# Shaping a nanobody interface against CymR

The target is CymR, a helix-turn-helix transcriptional regulator from a Bacillota bacterium. The binder, a nanobody, covers a hydrophobic patch formed by helices and loops early in the CymR chain, along with flanking glutamates and a polar stretch near the C-terminus. All structures and binding outcomes here are computed, not measured.

Target sequence: MKFSTRSEYGLRAMVVLAGIEDATPVSLRQIASLEQISEQYLEQIFMDLKKAELVQSIRGAYGGYLLARDASEISIRQILEVLEGPIFHCECLGKDGEQPSCSFKEEPCIVQVVWRRLQDGMDHILEGMNLRDLQQGKYL

Starting nanobody: EVQLQASGGGLVQAGGSLRLSCAASRSIADMPGPGWYRQAPGKQRELVASIMIFGKKNYPDSVKGRFAISRDNAENTVYLQMNSLKPEDTAVYYCNTLGPGFRAFWGQGTQVTVSS

The two are predicted to dock like this:
Amino acid sequence: MKFSTRSEYGLRAMVVLAGIEDATPVSLRQIASLEQISEQYLEQIFMDLKKAELVQSIRGAYGGYLLARDASEISIRQILEVLEGPIFHCECLGKDGEQPSCSFKEEPCIVQVVWRRLQDGMDHILEGMNLRDLQQGKYL
Amino acid sequence: EVQLQASGGGLVQAGGSLRLSCAASRSIADMPGPGWYRQAPGKQRELVASIMIFGKKNYPDSVKGRFAISRDNAENTVYLQMNSLKPEDTAVYYCNTLGPGFRAFWGQGTQVTVSS
Repeated sequence: MKFSTRSEYGLRAMVVLAGIEDATPVSLRQIASLEQISEQYLEQIFMDLKKAELVQSIRGAYGGYLLARDASEISIRQILEVLEGPIFHCECLGKDGEQPSCSFKEEPCIVQVVWRRLQDGMDHILEGMNLRDLQQGKYL
Repeated sequence: EVQLQASGGGLVQAGGSLRLSCAASRSIADMPGPGWYRQAPGKQRELVASIMIFGKKNYPDSVKGRFAISRDNAENTVYLQMNSLKPEDTAVYYCNTLGPGFRAFWGQGTQVTVSS
């Protein structure tokens, strides 16, 4: 299983924002230069991060982006869910709160059991990690 | 490629101070976050201090209030001021810098020994 380039770049950009000390907004151009990511690609990523209220935009000549809340309040699961979308290995697995769509609609599939356990395990791990932990190098 | 040279280590009595320097072979002003790490014999390397490009400094509780990281971009040098040293601070100290993707470039270490 591989995370997309979109999730890699988005996560790296979020770590940059977690490194702001004085609440000074950072422009996408600054992030693009620092991380060697296309500014146009970052615009697409940040549109979704903003819609999910993980970042906030500041308008004006000295504008840019900040985290919407403290980095310790942003789980890695939240970031990856925005950028990867739901992880589906079988049509039987839905997002949280969605009805599964599976050809065996009325009975659990043995394959669904495997994917459910994997998804729950990944969600548990990612919920236990926050952006502050990454910014501080906890897992390096 | 960045070459890093750590210096300033040595033998010091408990309660004393040392200042470590990490000189870079090229500009590190635009790199995400240089830092200092240490490794005592038989232990894993641990973060001692880091400074992010936009100002956030990080210290573990074991050194907070005693150690201070700073950088001088004109000299391409990162400093670690270590005060109130304790014997448990004895370790080899390494500096690093982070490139794009937060990939680390490490310098050679400098020995710090704190006698009781």

Numbering runs sequentially along each chain, not by an antibody scheme, and every mutation is in the nanobody. At the start, its Phe54 (CDR2) rests on target Val16, Ile20 and Val26, while its Phe102 (CDR3) rests on target Arg12, Val15 and Val16. Each candidate is made from, and compared with, the best design so far.

## CDR1 and CDR3 beside the contact surface

Is it true that Pro34 to Leu, in CDR1, would leave predicted binding unaffected?

Result: No, predicted binding rises sharply, and Leu34 is carried forward. Neither side chain steadily touches the target, so contacts do not explain the gain. Replacing proline frees a backbone NH and may help the loop sit properly.

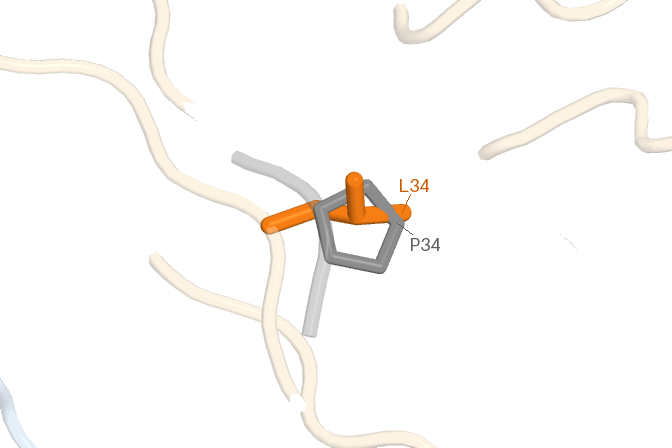
Pro34 to Leu, with no target residue close enough to draw; close-ups show old side chains in gray, new ones in orange and target residues in blue. In every panel, a dashed line is a polar contact in that particular model; the discussion ignores those that don't recur across predictions.

Would the candidate with Ala104 to Ser, in CDR3, be preferred over the best design so far?

Result: No, it is predicted to bind far worse and is dropped. It has no reliable docked position, although Ala104 makes no steady target contact. The contacts leave this unexplained.

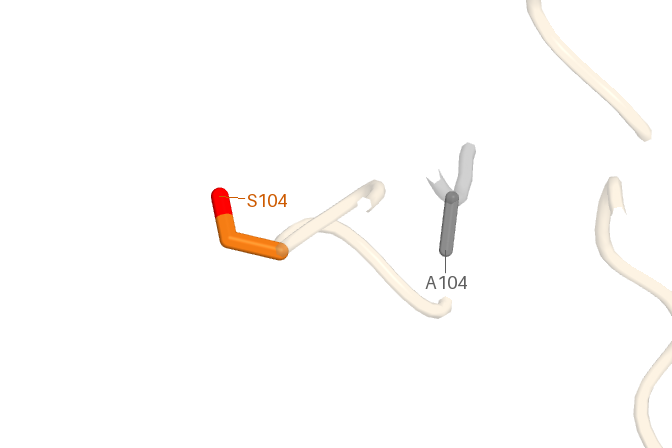
Ala104 to Ser, overlaid on the earlier design's pose, with no target residue close enough to draw.

## CDR2 and the neighbouring loops

What is the best estimate for Lys56 to His in CDR2, with Asn96 to Trp and Phe102 to Ile in CDR3: stronger, weaker or preserved binding?

Result: Much weaker, by this prediction, so none is kept. His56 retains the backbone hydrogen bond to target Gly19 but trades the salt bridge with Glu21 for hydrogen bonds to Glu21 and Arg132. Trp96 reaches target Leu140, while Ile102 loses target Val16 and Pro100 leaves target Glu35 and Gln36. The new contacts apparently do not repay the losses.

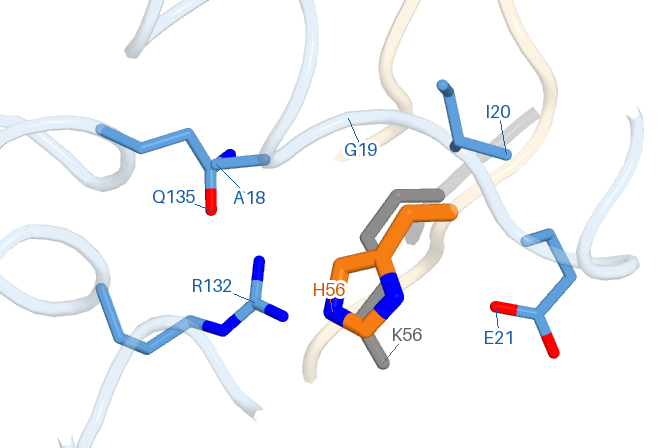
Lys56 to His, with target Gly19, Glu21 and Arg132 among the residues drawn.

Where does the candidate with Gly55 to Thr in CDR2 and Asn96 to Thr in CDR3 stand against the best design so far?

Result: Far behind in predicted binding, and it is set aside. The model cannot place it confidently. Gly55 only brushes target Gly19 and Glu21, and Asn96 has no steady contact. Branched threonine may strain the CDR2 turn, but either mutation could be responsible.

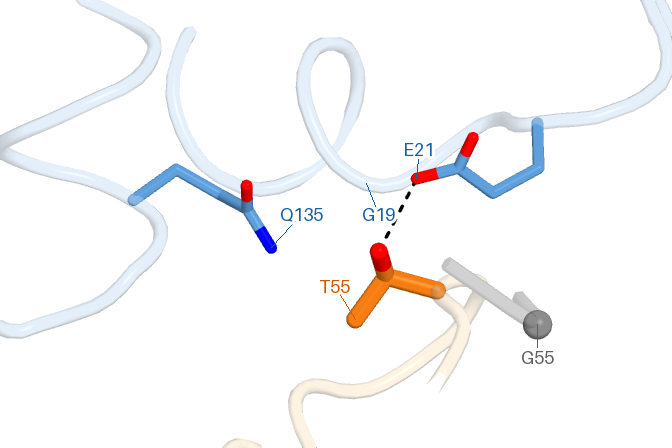
Gly55 to Thr, near target Gly19, Glu21 and Gln135.

Would Ala29 to Ser in CDR1, with Asn58 to His in CDR2, leave predicted binding unaffected?

Result: No, predicted binding rises, and both join Leu34 in the best design so far. Position 29 stays clear of the target. His58 lies against target Gln136, as Asn58 does, and Leu98 loses touch with target Leu140. A ring may cover the glutamine better, but the contacts give no clear cause.

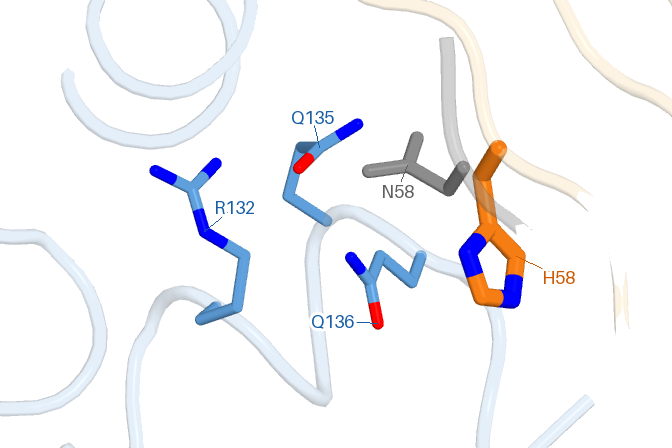
Asn58 to His, beside target Arg132, Gln135 and Gln136.

## The hydrophobic patch and its rim

Would Gly101 to Glu with Phe102 to Gly, at the CDR3 tip, be preferred for engaging CymR?

Result: No, the best design so far is predicted to bind far better and stays. No dependable pose emerges. Gly101 normally makes a backbone hydrogen bond to target Glu35, and Phe102 covers target Arg12, Val15, Val16 and Glu35. Removing that ring and adding a side chain next door could each unseat the tip.

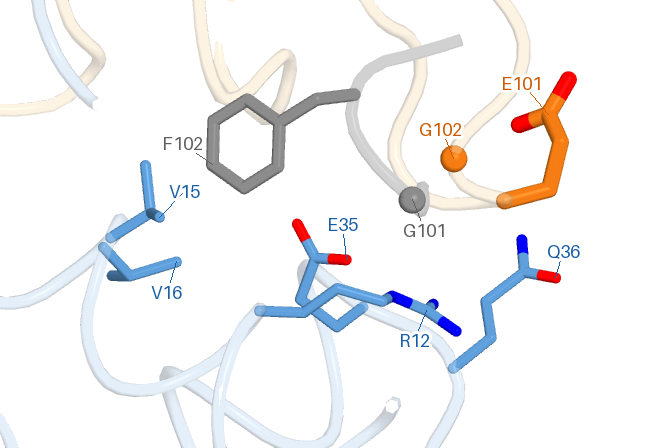
Gly101 to Glu and Phe102 to Gly, overlaid on the earlier pose near target Arg12, Val15, Val16 and Glu35.

Is binding estimated to strengthen, weaken or hold with Lys56 to Val in CDR2, plus Gly99 to Arg and Gly101 to Lys in CDR3?

Result: It weakens greatly in the prediction, and the candidate is discarded. Its placement is uncertain. Valine cannot reproduce the salt bridge from Lys56 to target Glu21. Both glycines lie by target Glu35, where positive charge looks attractive, but long side chains may disturb the loop.

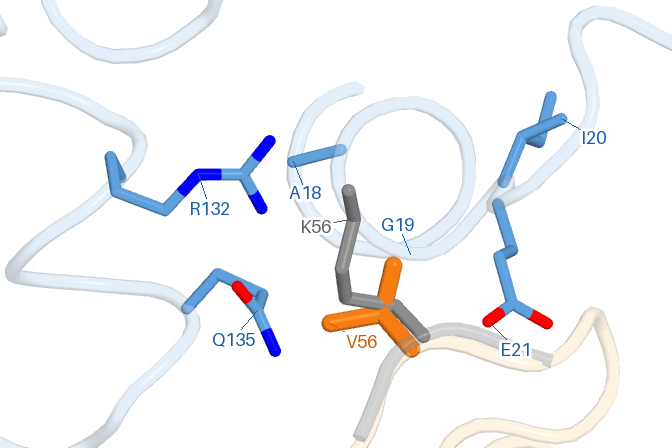
Lys56 to Val, with target Gly19, Ile20, Glu21 and Arg132 nearby.

Where does Phe54 to Met, in CDR2, stand relative to the best design so far?

Result: Far behind in predicted binding, so Phe54 stays. The candidate finds no convincing pose. Phe54 nestles against target Val16, Ile20, Val26 and Leu34 and shares a backbone hydrogen bond with Glu21. Methionine is also hydrophobic, which suggests that the ring's shape and rigidity matter.

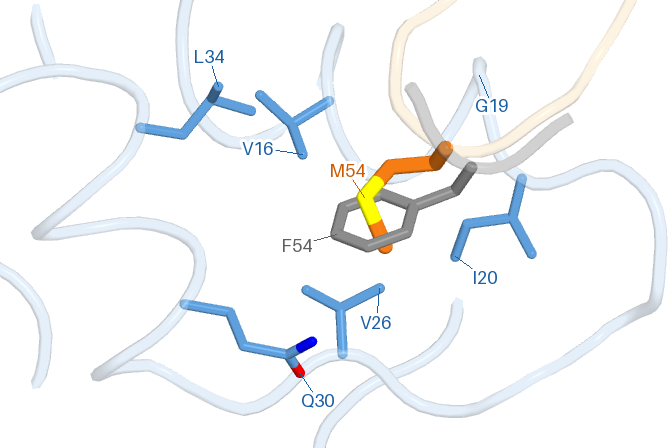
Phe54 to Met, among target Val16, Ile20, Val26 and Leu34.

Is it true that Pro32 to Phe, in CDR1, would make no difference to predicted binding?

Result: No, predicted binding drops, and Pro32 stays. Proline only grazes target Leu34 and Glu35, whereas phenylalanine settles on that leucine. Despite gains elsewhere, Pro100 leaves target Glu35 and Gln36, and Gly101 loses its hydrogen bond to Glu35. The larger residue seems to displace the CDR3 tip.

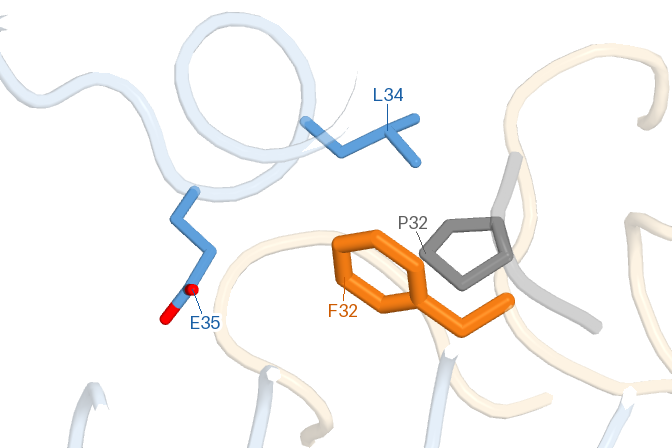
Pro32 to Phe, beside target Leu34 and Glu35.

Would Phe54 to Tyr and Gly55 to Asn in CDR2, with Phe102 to Trp in CDR3, be preferred?

Result: No, the best design so far is predicted to bind better and is retained. Tyr54 keeps the phenylalanine's contacts except target Leu34, and Asn55 only skims the surface, like glycine. Trp102 adds hydrogen bonds to target Glu35 and the Arg12 backbone. More polar rings may suit this patch less well, though no mutation is isolated.

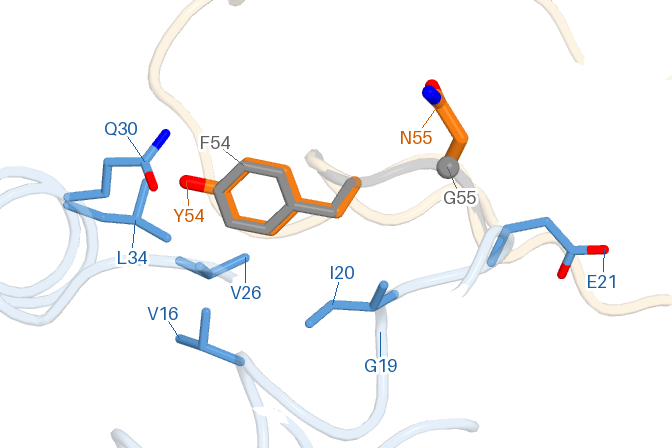
Phe54 to Tyr and Gly55 to Asn, near target Val16, Ile20, Glu21, Val26 and Leu34.

## Across the site, from the C-terminal stretch to the patch

What is the best estimate for Gly33 to Phe in CDR1, with Gly99 to Ala and Ala104 to Ser in CDR3?

Result: Binding strengthens, by this prediction, and all three are carried forward. Where Gly33 has no steady contact, Phe33 lies against target Gln136, Gly137 and Leu140. Nanobody Tyr37 and Ser50 gain hydrogen bonds to the backbone of that stretch, while Pro100 leaves target Glu35 and Gln36. Neither Ala99 nor Ser104 steadily touches CymR.

The new ring is a plausible contributor, but it is not tested alone. Ser104, very unfavorable by itself earlier, is accommodated here, so its effect appears to depend on context.

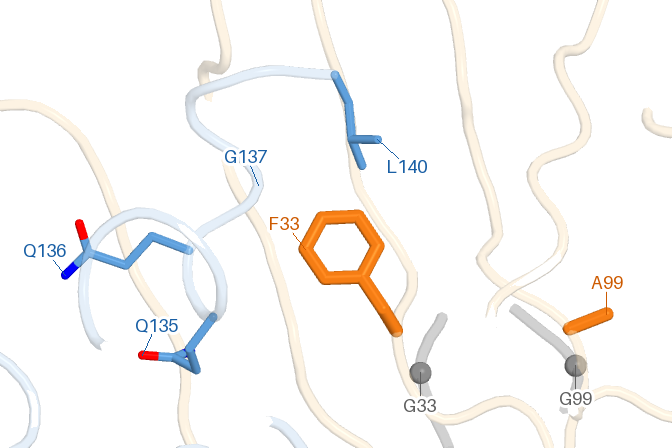
Gly33 to Phe and Gly99 to Ala, with target Gln135, Gln136, Gly137 and Leu140.

Where does the candidate with Asp30 to Ser in CDR1, Phe54 to Tyr in CDR2 and Phe102 to Ile in CDR3 stand?

Result: Far behind the best design so far in predicted binding, and it is dropped. It cannot be docked with confidence. Asp30 only brushes target Leu34, so altering both rings that cover target Val16 is the likelier cause.

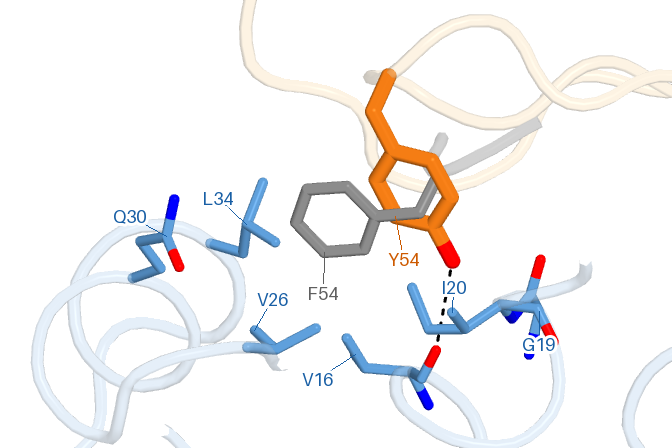
Phe54 to Tyr, near target Val16, Ile20 and Val26.

Would Phe54 to Ile alone leave predicted binding unaffected?

Result: No, predicted binding falls steeply, and Phe54 remains. Again there is no trustworthy pose. Like methionine, isoleucine probably cannot match a flat ring's fit against target Val16, Ile20 and Val26.

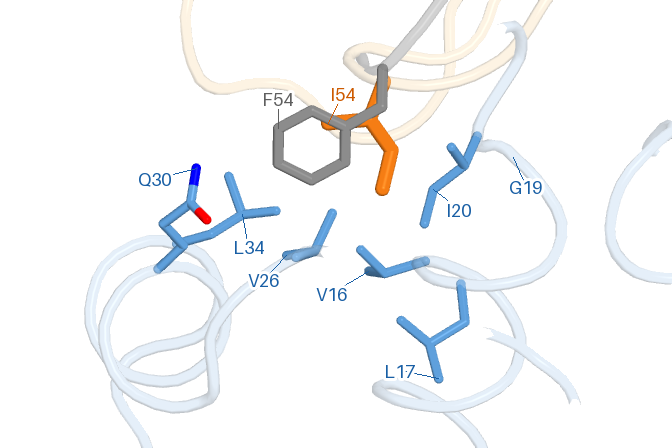
Phe54 to Ile, overlaid on the earlier pose among target Val16, Ile20, Val26 and Leu34.

Would Phe33 to Tyr in CDR1, with Phe102 to Pro in CDR3, be preferred?

Result: No, it is predicted to bind far worse, and neither is kept. Tyr33 preserves the phenylalanine's contacts and adds a hydrogen bond to the target Gln136 backbone. Pro102, however, gives up the target valines and only grazes Glu8 and Arg12, while Gly101 loses its bond to target Glu35. The damage most likely lies in CDR3.

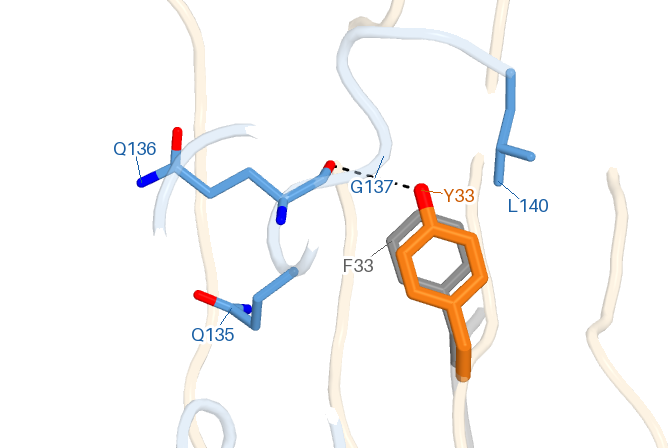
Phe33 to Tyr, beside target Gln136, Gly137 and Leu140.

## The interface edges at Leu140 and Glu35 of CymR

Is Leu98 to Phe, in CDR3, estimated to strengthen, weaken or preserve binding?

Result: It weakens predicted binding greatly, so Leu98 stays. Both side chains touch target Leu140, but with phenylalanine present, nanobody Trp106 no longer does. The ring may crowd this corner, though that hardly explains so large a loss.

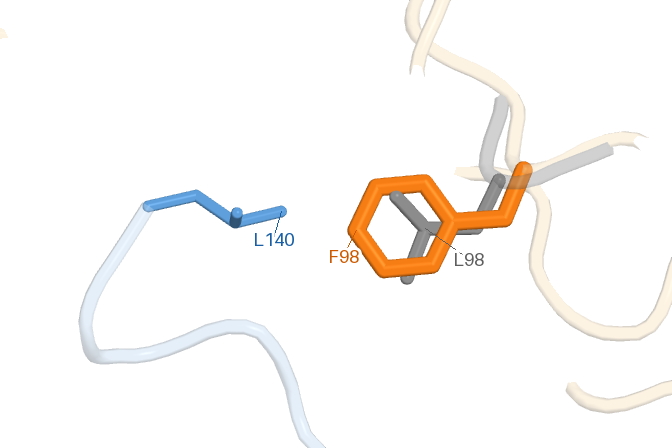
Leu98 to Phe, next to target Leu140.

Where do Asp30 to Phe and Pro32 to Lys, both in CDR1, leave the design?

Result: Far behind in predicted binding, and both are discarded. Phe30 presses on target Leu34, which Asp30 only brushes. Lys32 keeps proline's contact with that leucine and adds a salt bridge to target Glu35. Meanwhile, Ser50 loses its hydrogen bond to target Gln136 and Lys56 its packing on Arg132. As with Phe32, bulk here may disturb the fit elsewhere.

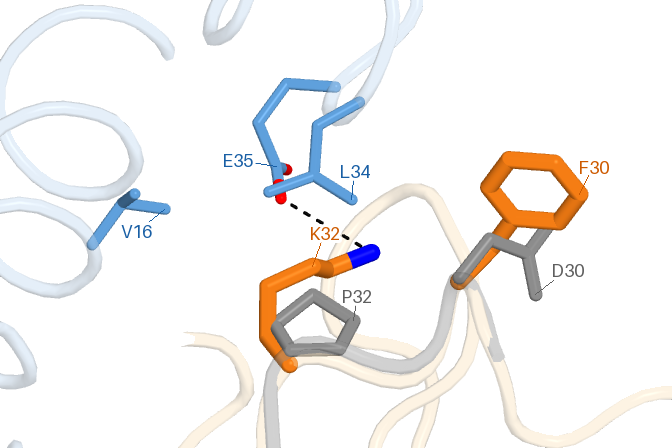
Asp30 to Phe and Pro32 to Lys, near target Val16, Leu34 and Glu35.

Is it true that Gly101 to Glu alone, in CDR3, would leave predicted binding unaffected?

Result: No, predicted binding drops sharply, and Gly101 stays. Even with Phe102 intact, no reliable pose appears. Repulsion from target Glu35 may contribute, but the candidate containing Lys101 also fares poorly. The backbone hydrogen bond to Glu35 may therefore need glycine's small size or flexibility.

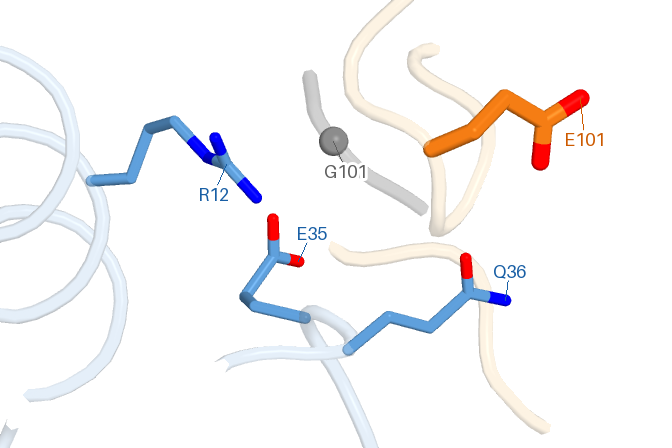
Gly101 to Glu, overlaid on the earlier pose near target Arg12, Glu35 and Gln36.

## The whole interface

The best design overall carries Ala29 to Ser, Gly33 to Phe, Pro34 to Leu, Asn58 to His, Gly99 to Ala and Ala104 to Ser. It is predicted to bind far better than the starting nanobody, with a confidently modelled interface.

Final nanobody: EVQLQASGGGLVQAGGSLRLSCAASRSISDMPFLGWYRQAPGKQRELVASIMIFGKKHYPDSVKGRFAISRDNAENTVYLQMNSLKPEDTAVYYCNTLAPGFRSFWGQGTQVTVSS

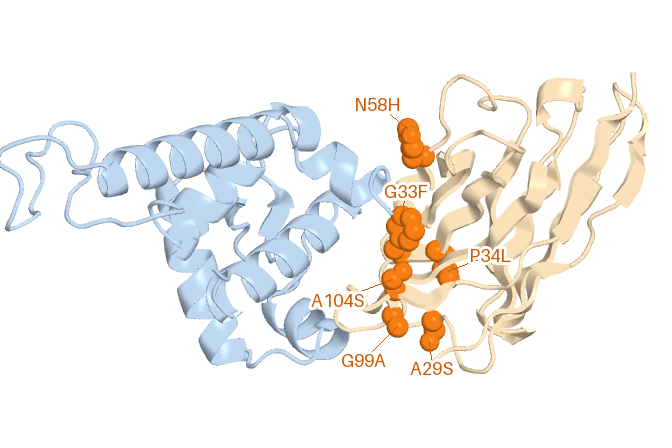
The final complex, with CymR in pale blue, the nanobody in pale orange and side chains that differ from the start as orange spheres.

On the hydrophobic patch, the predictions favor phenylalanine at nanobody position 54, against target Val16, Ile20 and Val26, and at 102, against Arg12, Val15, Val16 and Glu35. The evidence is firmer for 54, since 102 never changes alone. At the rim, they favor Gly101 bonding to target Glu35, compact Pro32 on target Leu34, and Lys56 pairing with target Glu21, though that lysine is also never replaced alone.

Along target Gln136, Gly137 and Leu140, the favored design supplies a ring at 33, histidine at 58, leucine at 98, and hydrogen bonds from Tyr37 and Ser50 to the target backbone. Behind the interface, it has leucine rather than proline at 34.

The predictions argue against non-aromatic residues at 54 and 102, extra bulk at 32 or 98, and charged side chains at 101. They also disfavor adding a local contact at the expense of those that hold the loops across the site.